# Shaping a minibinder against a TPM domain

We start with an 87-residue minibinder that lays its β-strands across the helices of its target, a TPM domain-containing protein from Pseudomonadota.

Target: MRWSSLLRHLRFAPWQTRRAFPQATLAAIARAIHAAEQAHGGEIRFAVEGALDLPELWRGLSARERAIEVFSHLHVWDTEHKDGVLIYLLLAERDVEIVADRGIHQRVPSDAWEQVCRSMEALLRQGRFEAAALQGVAEVSGLLALHAPPRSSEKRNELPDWPVVLRL

Starting binder: MSLAEAIKEAIKEAKDVGIKSAVVEDASEVTFVQIQLKDGRFAFFVADKANIPDPGSKIETEDPSGVILEVKRNDDGSFEATIRRKQ

Structure prediction before any mutation:
């Protein structure tokens, strides 16, 4: 465990998450997710977390490992065609992880997800949190539209569109 | 990227296919743009809000093939998008 990483998480306060993601921003993300799901066969879930807690830091839990836990806890796997995708943000590290279920994972190259993460992280480093989130939704939606087009003209929304703010 | 630049990217996507519809969703810092092409493909863009039209006005972007994407901002701040051929 690095001292710089520990300090970033310990100094991160919940009000910083609320400032970065006010209700208007959460609503905009939800609208973008909803609109984009008409264009593809997948399901997008968005989650943001300010920092890891001390036990997680002592275990050396990575942002990727945490994103996988969140994927499970938010039931992103609970779709008919295993086509859920989680976009996870860890603000203390300005880190983005994308976790795709089996129905999507084998269709989309891992390099494509990594590029989305890099695009979002660049905006996060500039302090542009809403722009980063909407850019991620746009790029993930584009990948889903290309690789997992809609199965029918009537799309069921299987996962909630509203972002989850963890550990408020 | 400005809204005008996002519109130009959407026109490039439509060059040989045509645009079926567009959705513009306004957010606090940016505008989310969704374009559906006539072949069923979708394009998604995010544009900075600093270069969007004032309420009651519009932006038009034309490509060399004569396709015009018009994005209008209504008086209530909402957006409408129209794709047309110049001729």
């Amino acid at each position: 465990m690095r001292w710089s990483s520990l300090l970033r998480h310990l100094r991160f306060a919940p009000w910083q998450t609320r400032r970065a993601f006010p209700q208007a921003t959460l609503a905009a993300i939800a609208r973008a997710i909803h609109a984009a799901e008409q264009a593809h066969g997948g399901e997008i879930r968005f989650a943001v977390e300010g920092a890891l807690d001390l036990p997680e830091l002592w275990r050396g839990l990575s942002a990727r490992e945490r994103a996988i836990e969140v994927f499970s806890h938010l039931h992103v796997w609970d779709t008919e065609h295993k086509d859920g995708v989680l976009i996870y943000l860890l603000l203390a590290e300005r880190d983005v992880e994308i976790v795709a279920d089996r129905g999507i994972h084998q269709r989309v190259p891992s390099d494509a997800w990594e590029q989305v993460c890099r695009s979002m992280e660049a905006l996060l480093r500039q302090g542009r949190f809403e722009a980063a989130a909407l850019q991620g939704v746009a790029e993930v939606s584009g990948l889903l539209a290309l690789h997992a087009p809609p199965r029918s003209s009537e799309k069921r929304n299987e996962l909630p569109d509203w972002p989850v703010v963890l550990r408020l | 990227m400005s809204l005008a630049e996002a519109i130009k990217e959407a026109i490039k996507e439509a060059k040989d296919v045509g645009i079926k519809s567009a959705v513009v969703e306004d957010a606090s810092e940016v505008t989310f743009v969704q374009i559906q092409l006539k072949d069923g493909r979708f394009a998604f863009f995010v544009a900075d809000k600093a270069n969007i039209p004032d309420p009651g006005s519009k932006i038009e972007t034309e490509d060399p093939s004569g396709v015009i994407l018009e994005v209008k901002r209504n008086d209530d701040g909402s957006f409408e998008a129209t794709i047309r051929r110049k001729q």

Every structure and binding effect here is computed, not measured.

At the centre, the binder's Val30, Phe32, Phe42, Phe44 and Val46 cover an alanine-rich surface. Around them, its Glu25 and Asp48 form salt bridges with target Arg31 and Arg128, respectively, while its Ser28 and Glu29 hydrogen-bond to target Glu130. All substitutions are in the binder, and each candidate is compared with its parent, the best design so far.

## 1. Asp26→Glu, Glu29→Asp, Val30→Phe

With these substitutions, predicted binding is much weaker. The parent's Val30 rests against target Ala131 and Leu134, where phenylalanine may be too bulky. The candidate cannot be placed reliably, however, and any of the three changes could contribute.

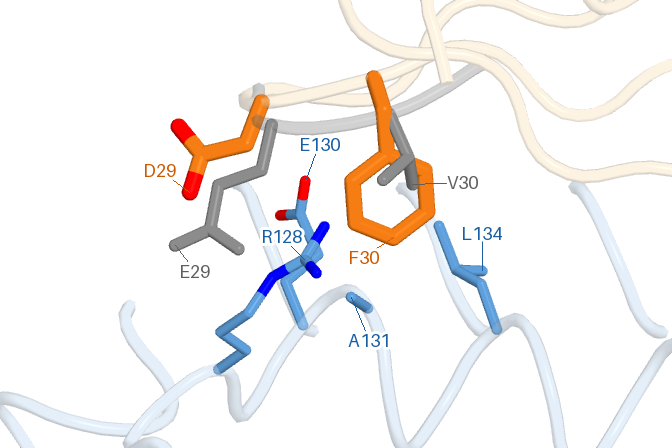
Val30→Phe and Glu29→Asp near target Glu130, Ala131 and Leu134, with old side chains gray, new ones orange and target residues blue. Each close-up shows one of several predicted models, with close polar atoms joined by dashes; the text follows the consensus of the predictions, so the two can differ.

## 2. Ala27→Trp, Val30→Leu, Phe44→Leu

This combination is expected to reduce affinity sharply, and no dependable complex emerges. The parent's Phe44 spans target Ala36, Ala39, Ala138, Ser141 and Gly142. Leucine may cover that patch poorly, or the enlarged residues at binder positions 27 and 30 may crowd the interface.

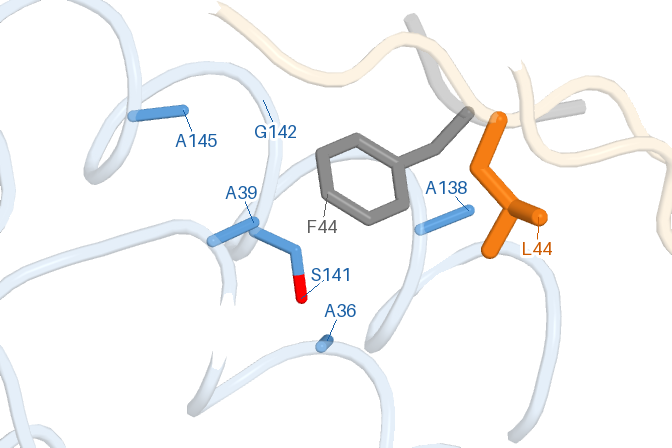
Phe44→Leu, overlaid on the parent's pose, near target Ala36, Ala39, Ala138 and Gly142.

## 3. Gln34→Leu, Phe42→Tyr, Phe44→Tyr

By the model, this candidate is far less likely to bind. Its position is uncertain, leaving only the old contacts to read. A hydroxyl could be costly to bury where binder Phe44 meets the target's alanines, though that substitution is not isolated.

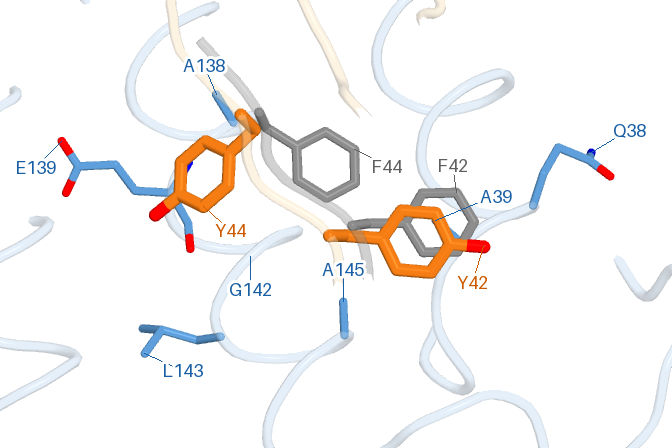
Phe44→Tyr and Phe42→Tyr beside target Gln38, Ala39, Ala138 and Gly142.

## 4. Phe32→Thr

This single substitution is predicted to weaken binding greatly. The parent's ring lies against target Ala32 and Ala138, and without it the binder finds no convincing placement. Alanines project very little, so a small, polar threonine probably leaves a gap.

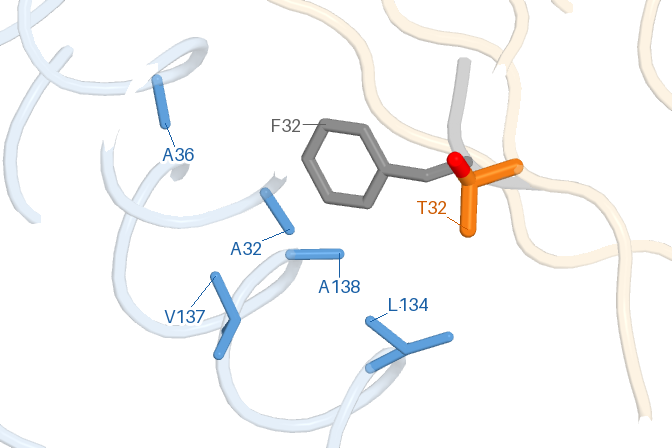
Phe32→Thr among target Ala32, Leu134 and Ala138.

## 5. Phe32→Tyr, Gln34→Asn

Predicted binding is far weaker with this pair, and the arrangement is unresolved. Tyrosine keeps the ring but brings a hydroxyl toward nonpolar target Ala32 and Ala138, a plausible mismatch. Shortening binder Gln34, which only grazes the target, may also matter.

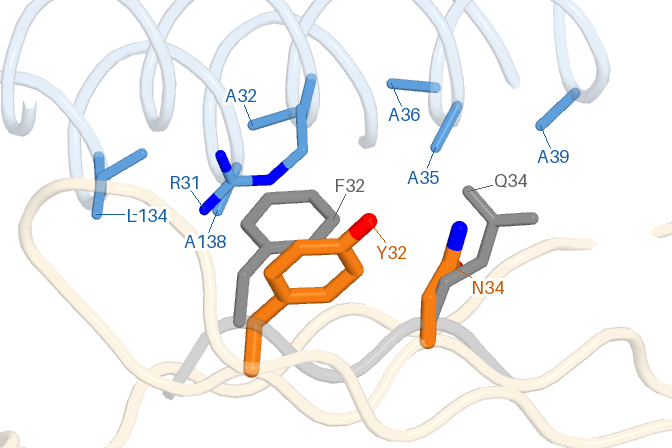
Phe32→Tyr and Gln34→Asn, overlaid on the parent's pose, near target Ala32, Ala35 and Ala138.

## 6. Glu29→Gln, Phe42→Tyr

Here predicted binding is essentially unchanged, and the parent stays. Glutamine removes a negative charge near target Glu130 while keeping the backbone hydrogen bond, and tyrosine meets target Ala39 as phenylalanine does. Both appear tolerated, with no evident net gain from easing the repulsion.

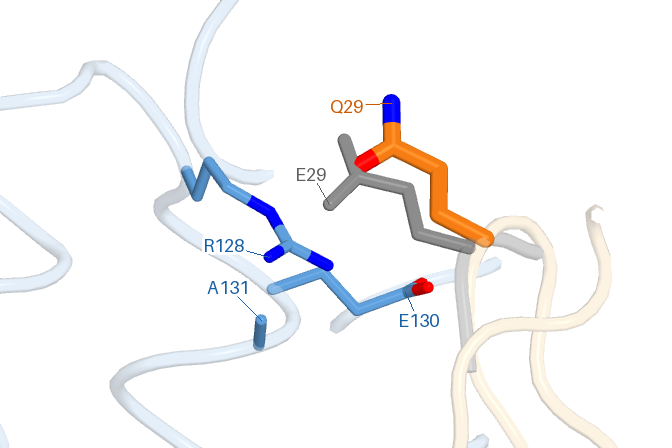
Glu29→Gln beside target Arg128, Glu130 and Ala131.

## 7. Phe32→Val, Gln34→Glu

These substitutions are expected to reduce affinity severely, and the new contacts cannot be trusted. Valine is nonpolar but probably too short to bridge target Ala32 and Ala138. Glutamate also brings a charge toward alanines that cannot balance it.

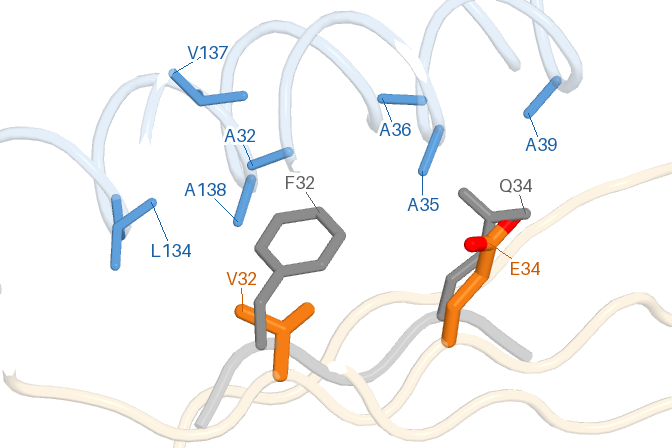
Phe32→Val and Gln34→Glu, overlaid on the parent's pose, near target Ala32, Ala35 and Ala138.

## 8. Glu29→Gly, Val46→Thr, Asp48→Lys

The model finds this candidate much less likely to bind and gives it no reliable placement. Lysine puts a positive charge where the parent pairs with target Arg128. Threonine adds polarity beside target Leu134, and glycine may loosen the binder's loop, so the cause could be shared.

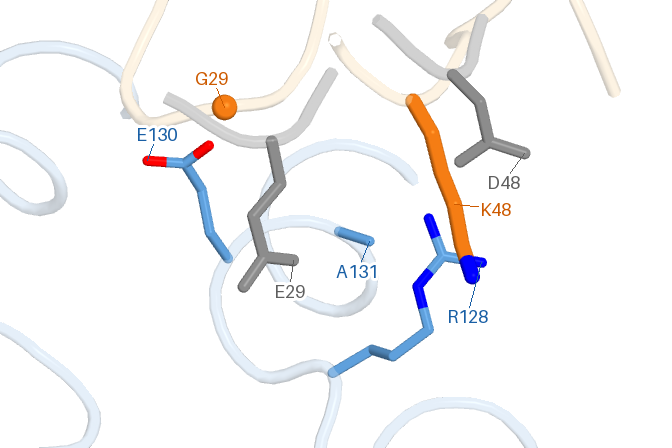
Glu29→Gly and Asp48→Lys, overlaid on the parent's pose, near target Arg128 and Glu130.

## 9. Val23→Tyr, Phe42→Tyr, Ala50→Glu

Together these are predicted to strengthen binding, and the candidate becomes the parent. Binder Tyr23 reaches target Ala35, where valine has no lasting contact, and binder Tyr42 touches target Gln38 as well as Ala39. The new glutamate finds no consistent partner.

Nearby, binder Gln34 gains a hydrogen bond to the backbone of target Ala35, and binder Phe32 picks up target Leu134, although the binder's Asp26 and Ser28 each lose a hydrogen bond. Broader coverage of the helices may explain the gain, but no single substitution can claim it.

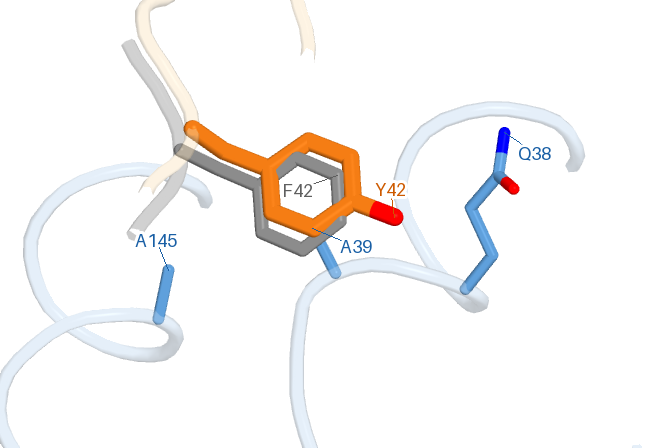
Phe42→Tyr beside target Gln38, Ala39 and Ala145.

## 10. Lys58→Thr

Predicted binding is much stronger, so this substitution carries forward. Position 58 lies on the binder's fourth strand, where neither residue stays in touch with the target. A backbone hydrogen bond between binder Val30 and target Glu130 disappears, but the contacts do not explain the improvement.

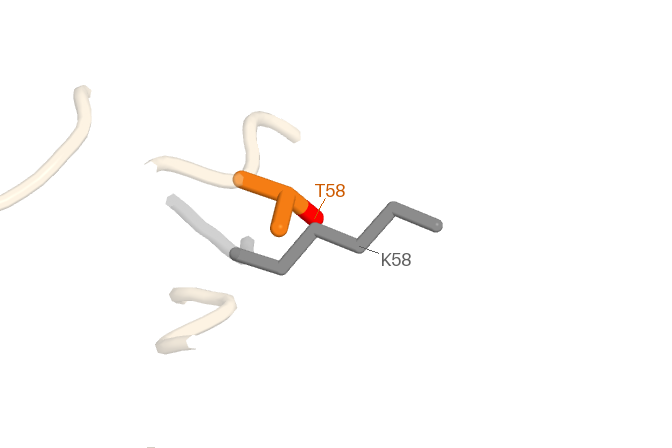
Lys58→Thr, with the old binder overlaid on the new pose and no target residue near enough to draw.

## 11. Glu25→Asp

This shortening is predicted to weaken binding substantially. Aspartate keeps the salt bridge with target Arg31 but no longer reaches target Ala28, and binder Ala27 loses contact with target Glu130. The lost packing may matter in this parent, even with the charge pair intact.

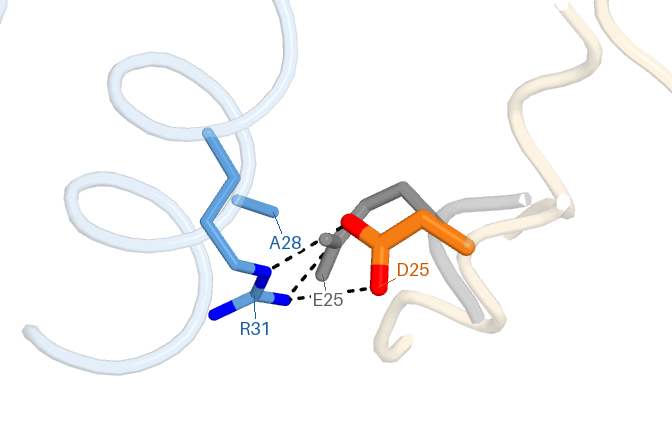
Glu25→Asp beside target Ala28 and Arg31.

## 12. Tyr42→Leu, Asp48→Asn, Glu50→Gly

This set is expected to reduce affinity markedly. Leucine trades target Gln38 for Ser141, Gly142 and Ala145. Both acids near target Arg128 disappear, taking the salt bridge with them, and binder Val30 loses target Leu134. The missing charge pairing is one plausible cause.

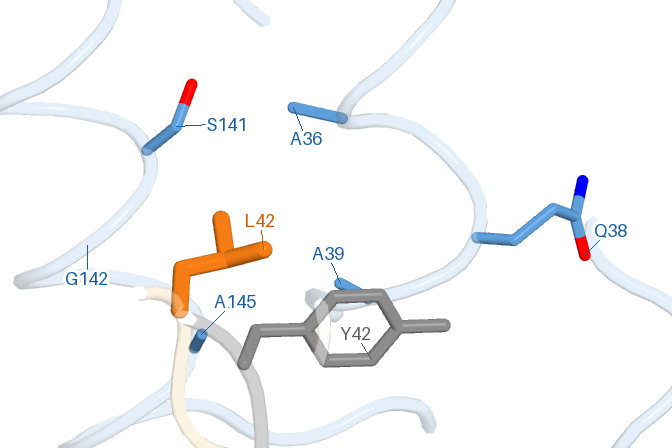
Tyr42→Leu among target Gln38, Ala39, Ser141, Gly142 and Ala145.

## 13. Ser28→Gly, Glu29→Asp, Glu50→Ala

Binding becomes far less likely, by the model. Binder positions 28 and 29 lose their backbone hydrogen bonds to target Glu130, and the bond to target Ala131 goes too. Binder Asp29 gains a salt bridge with target Arg128, apparently too little to offset these losses.

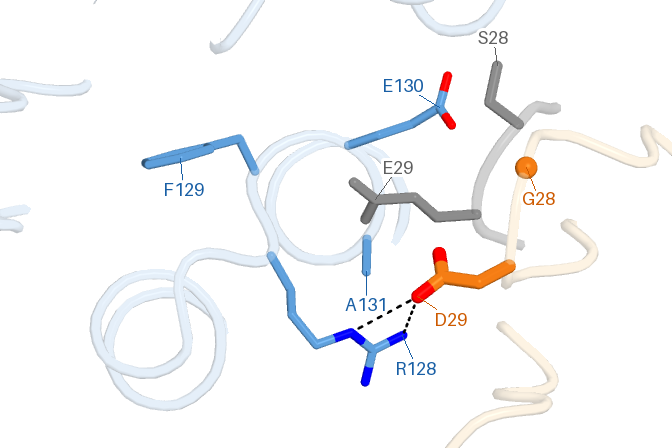
Glu29→Asp and Ser28→Gly near target Arg128, Glu130 and Ala131.

## 14. Glu25→Asp, Pro64→Leu

This pair is expected to enhance affinity, and both substitutions enter the parent. Aspartate again keeps its bridge to target Arg31 while losing packing. Leucine reaches from a binder loop to target Gly142 and Leu143, where proline has no stable contact. Because Glu25→Asp alone fares badly in the same parent, the benefit probably comes from leucine's added nonpolar contact.

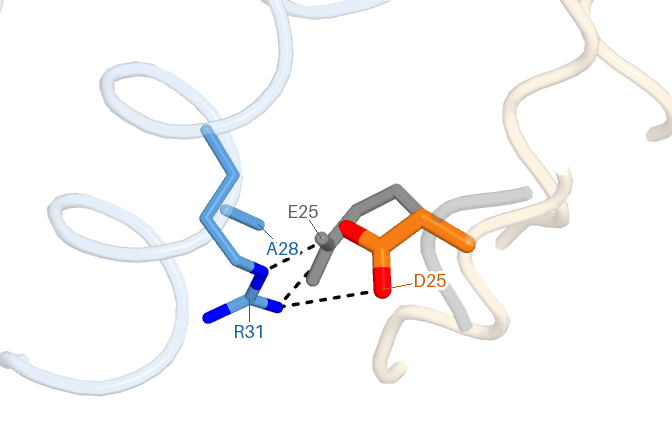
Glu25→Asp with target Ala28 and Arg31.

## 15. Phe32→His, Gln34→Phe, Val46→Ser

Predicted binding is much weaker, with no trustworthy arrangement of the complex. Histidine and serine put polar groups where the parent covers target Leu134. Phenylalanine, meanwhile, cannot reproduce glutamine's side-chain hydrogen bonds to the backbone of target Ala35 and Ala36. Each could contribute.

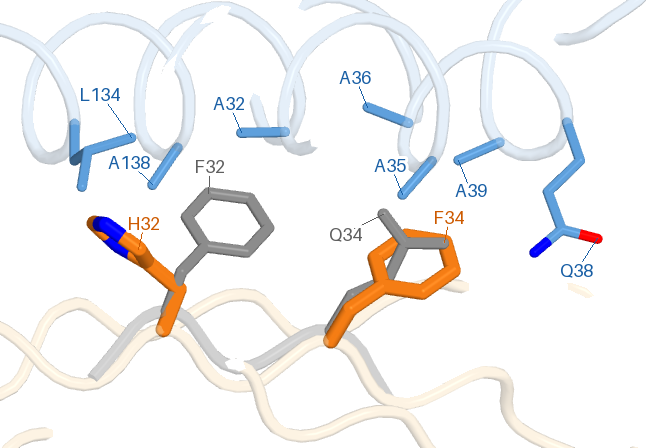
Phe32→His and Gln34→Phe, overlaid on the parent's pose, near target Ala32, Ala35, Ala36 and Leu134.

## 16. Tyr42→Arg

This substitution is predicted to weaken binding. Arginine keeps contact with target Ala39 and hydrogen-bonds to the backbone of target Gln38, while binder Glu50 gains a salt bridge with target Arg128. However, the binder's Gln34 and Val46 lose packing against target Ala35 and Leu134, which suggests that close fit outweighs the added polar bonds.

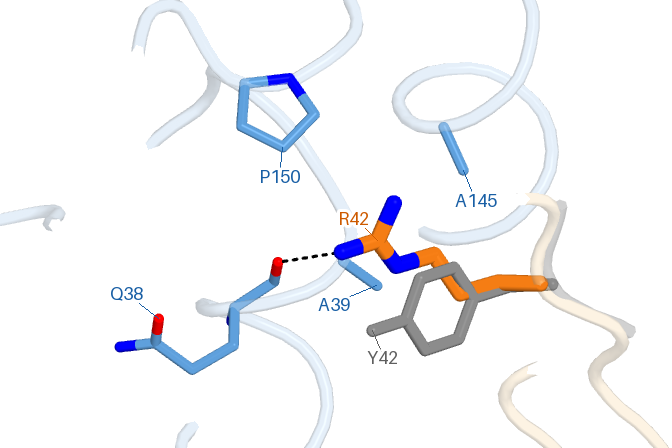
Tyr42→Arg near target Gln38, Ala39 and Ala145.

## 17. Tyr42→His, Phe44→Ile, Val46→Leu

These changes are expected to reduce affinity greatly. Histidine loses target Gln38, and isoleucine retains only target Ala138 and Ser141 from phenylalanine's broad footprint. Leucine keeps valine's partners. Reduced coverage across the helices is a likely cause, though binder Glu29 also loses its hydrogen bond to target Ala131.

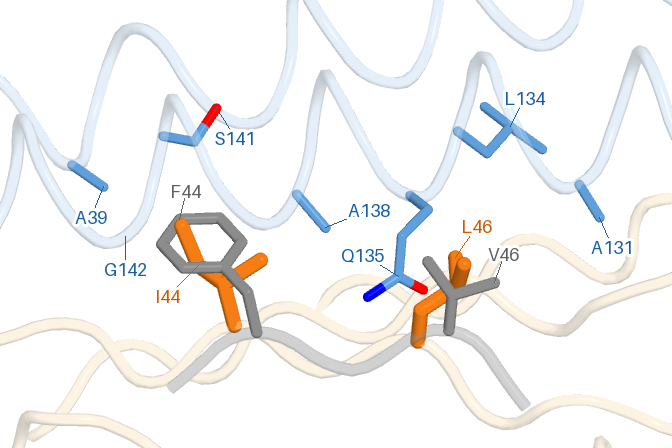
Phe44→Ile and Val46→Leu near target Leu134, Gln135, Ala138 and Ser141.

## What this target asks of a binder

The best design is candidate 14, with much stronger predicted binding than the start. It carries Val23→Tyr, Glu25→Asp, Phe42→Tyr, Ala50→Glu, Lys58→Thr and Pro64→Leu.

Final binder: MSLAEAIKEAIKEAKDVGIKSAYVDDASEVTFVQIQLKDGRYAFFVADKENIPDPGSTIETEDLSGVILEVKRNDDGSFEATIRRKQ

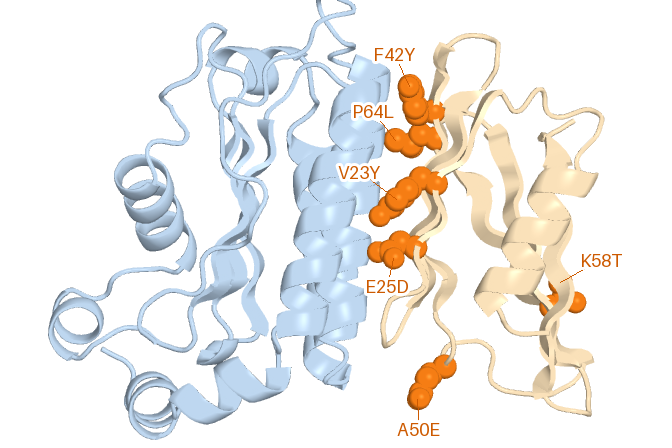
The final complex, with the target pale blue, the binder pale orange and side chains that differ from the start as orange spheres.

The predictions favor broad nonpolar side chains over this target's alanine-rich helices. The binder's Phe32 and Phe44 carry the centre, with Val30 and Val46 against target Leu134. Its Tyr23, Tyr42 and Leu64 extend the coverage, and its Gln34 hydrogen-bonds to the target backbone. Binder Thr58 is favored too, for reasons the contacts leave open.

At the rim, the predictions favor acids at binder positions 25 and 48, facing target Arg31 and Arg128, although aspartate at 25 is supported only alongside Leu64. They also favor keeping the hydrogen bonds from binder positions 28 and 29 to the target's Glu130 region.

The changes to avoid are smaller or more polar replacements for the central phenylalanines, loss of negative charge near target Arg128, and arginine at binder position 42. Within the core, the evidence is most direct for Phe32, since the other central positions change only in combination.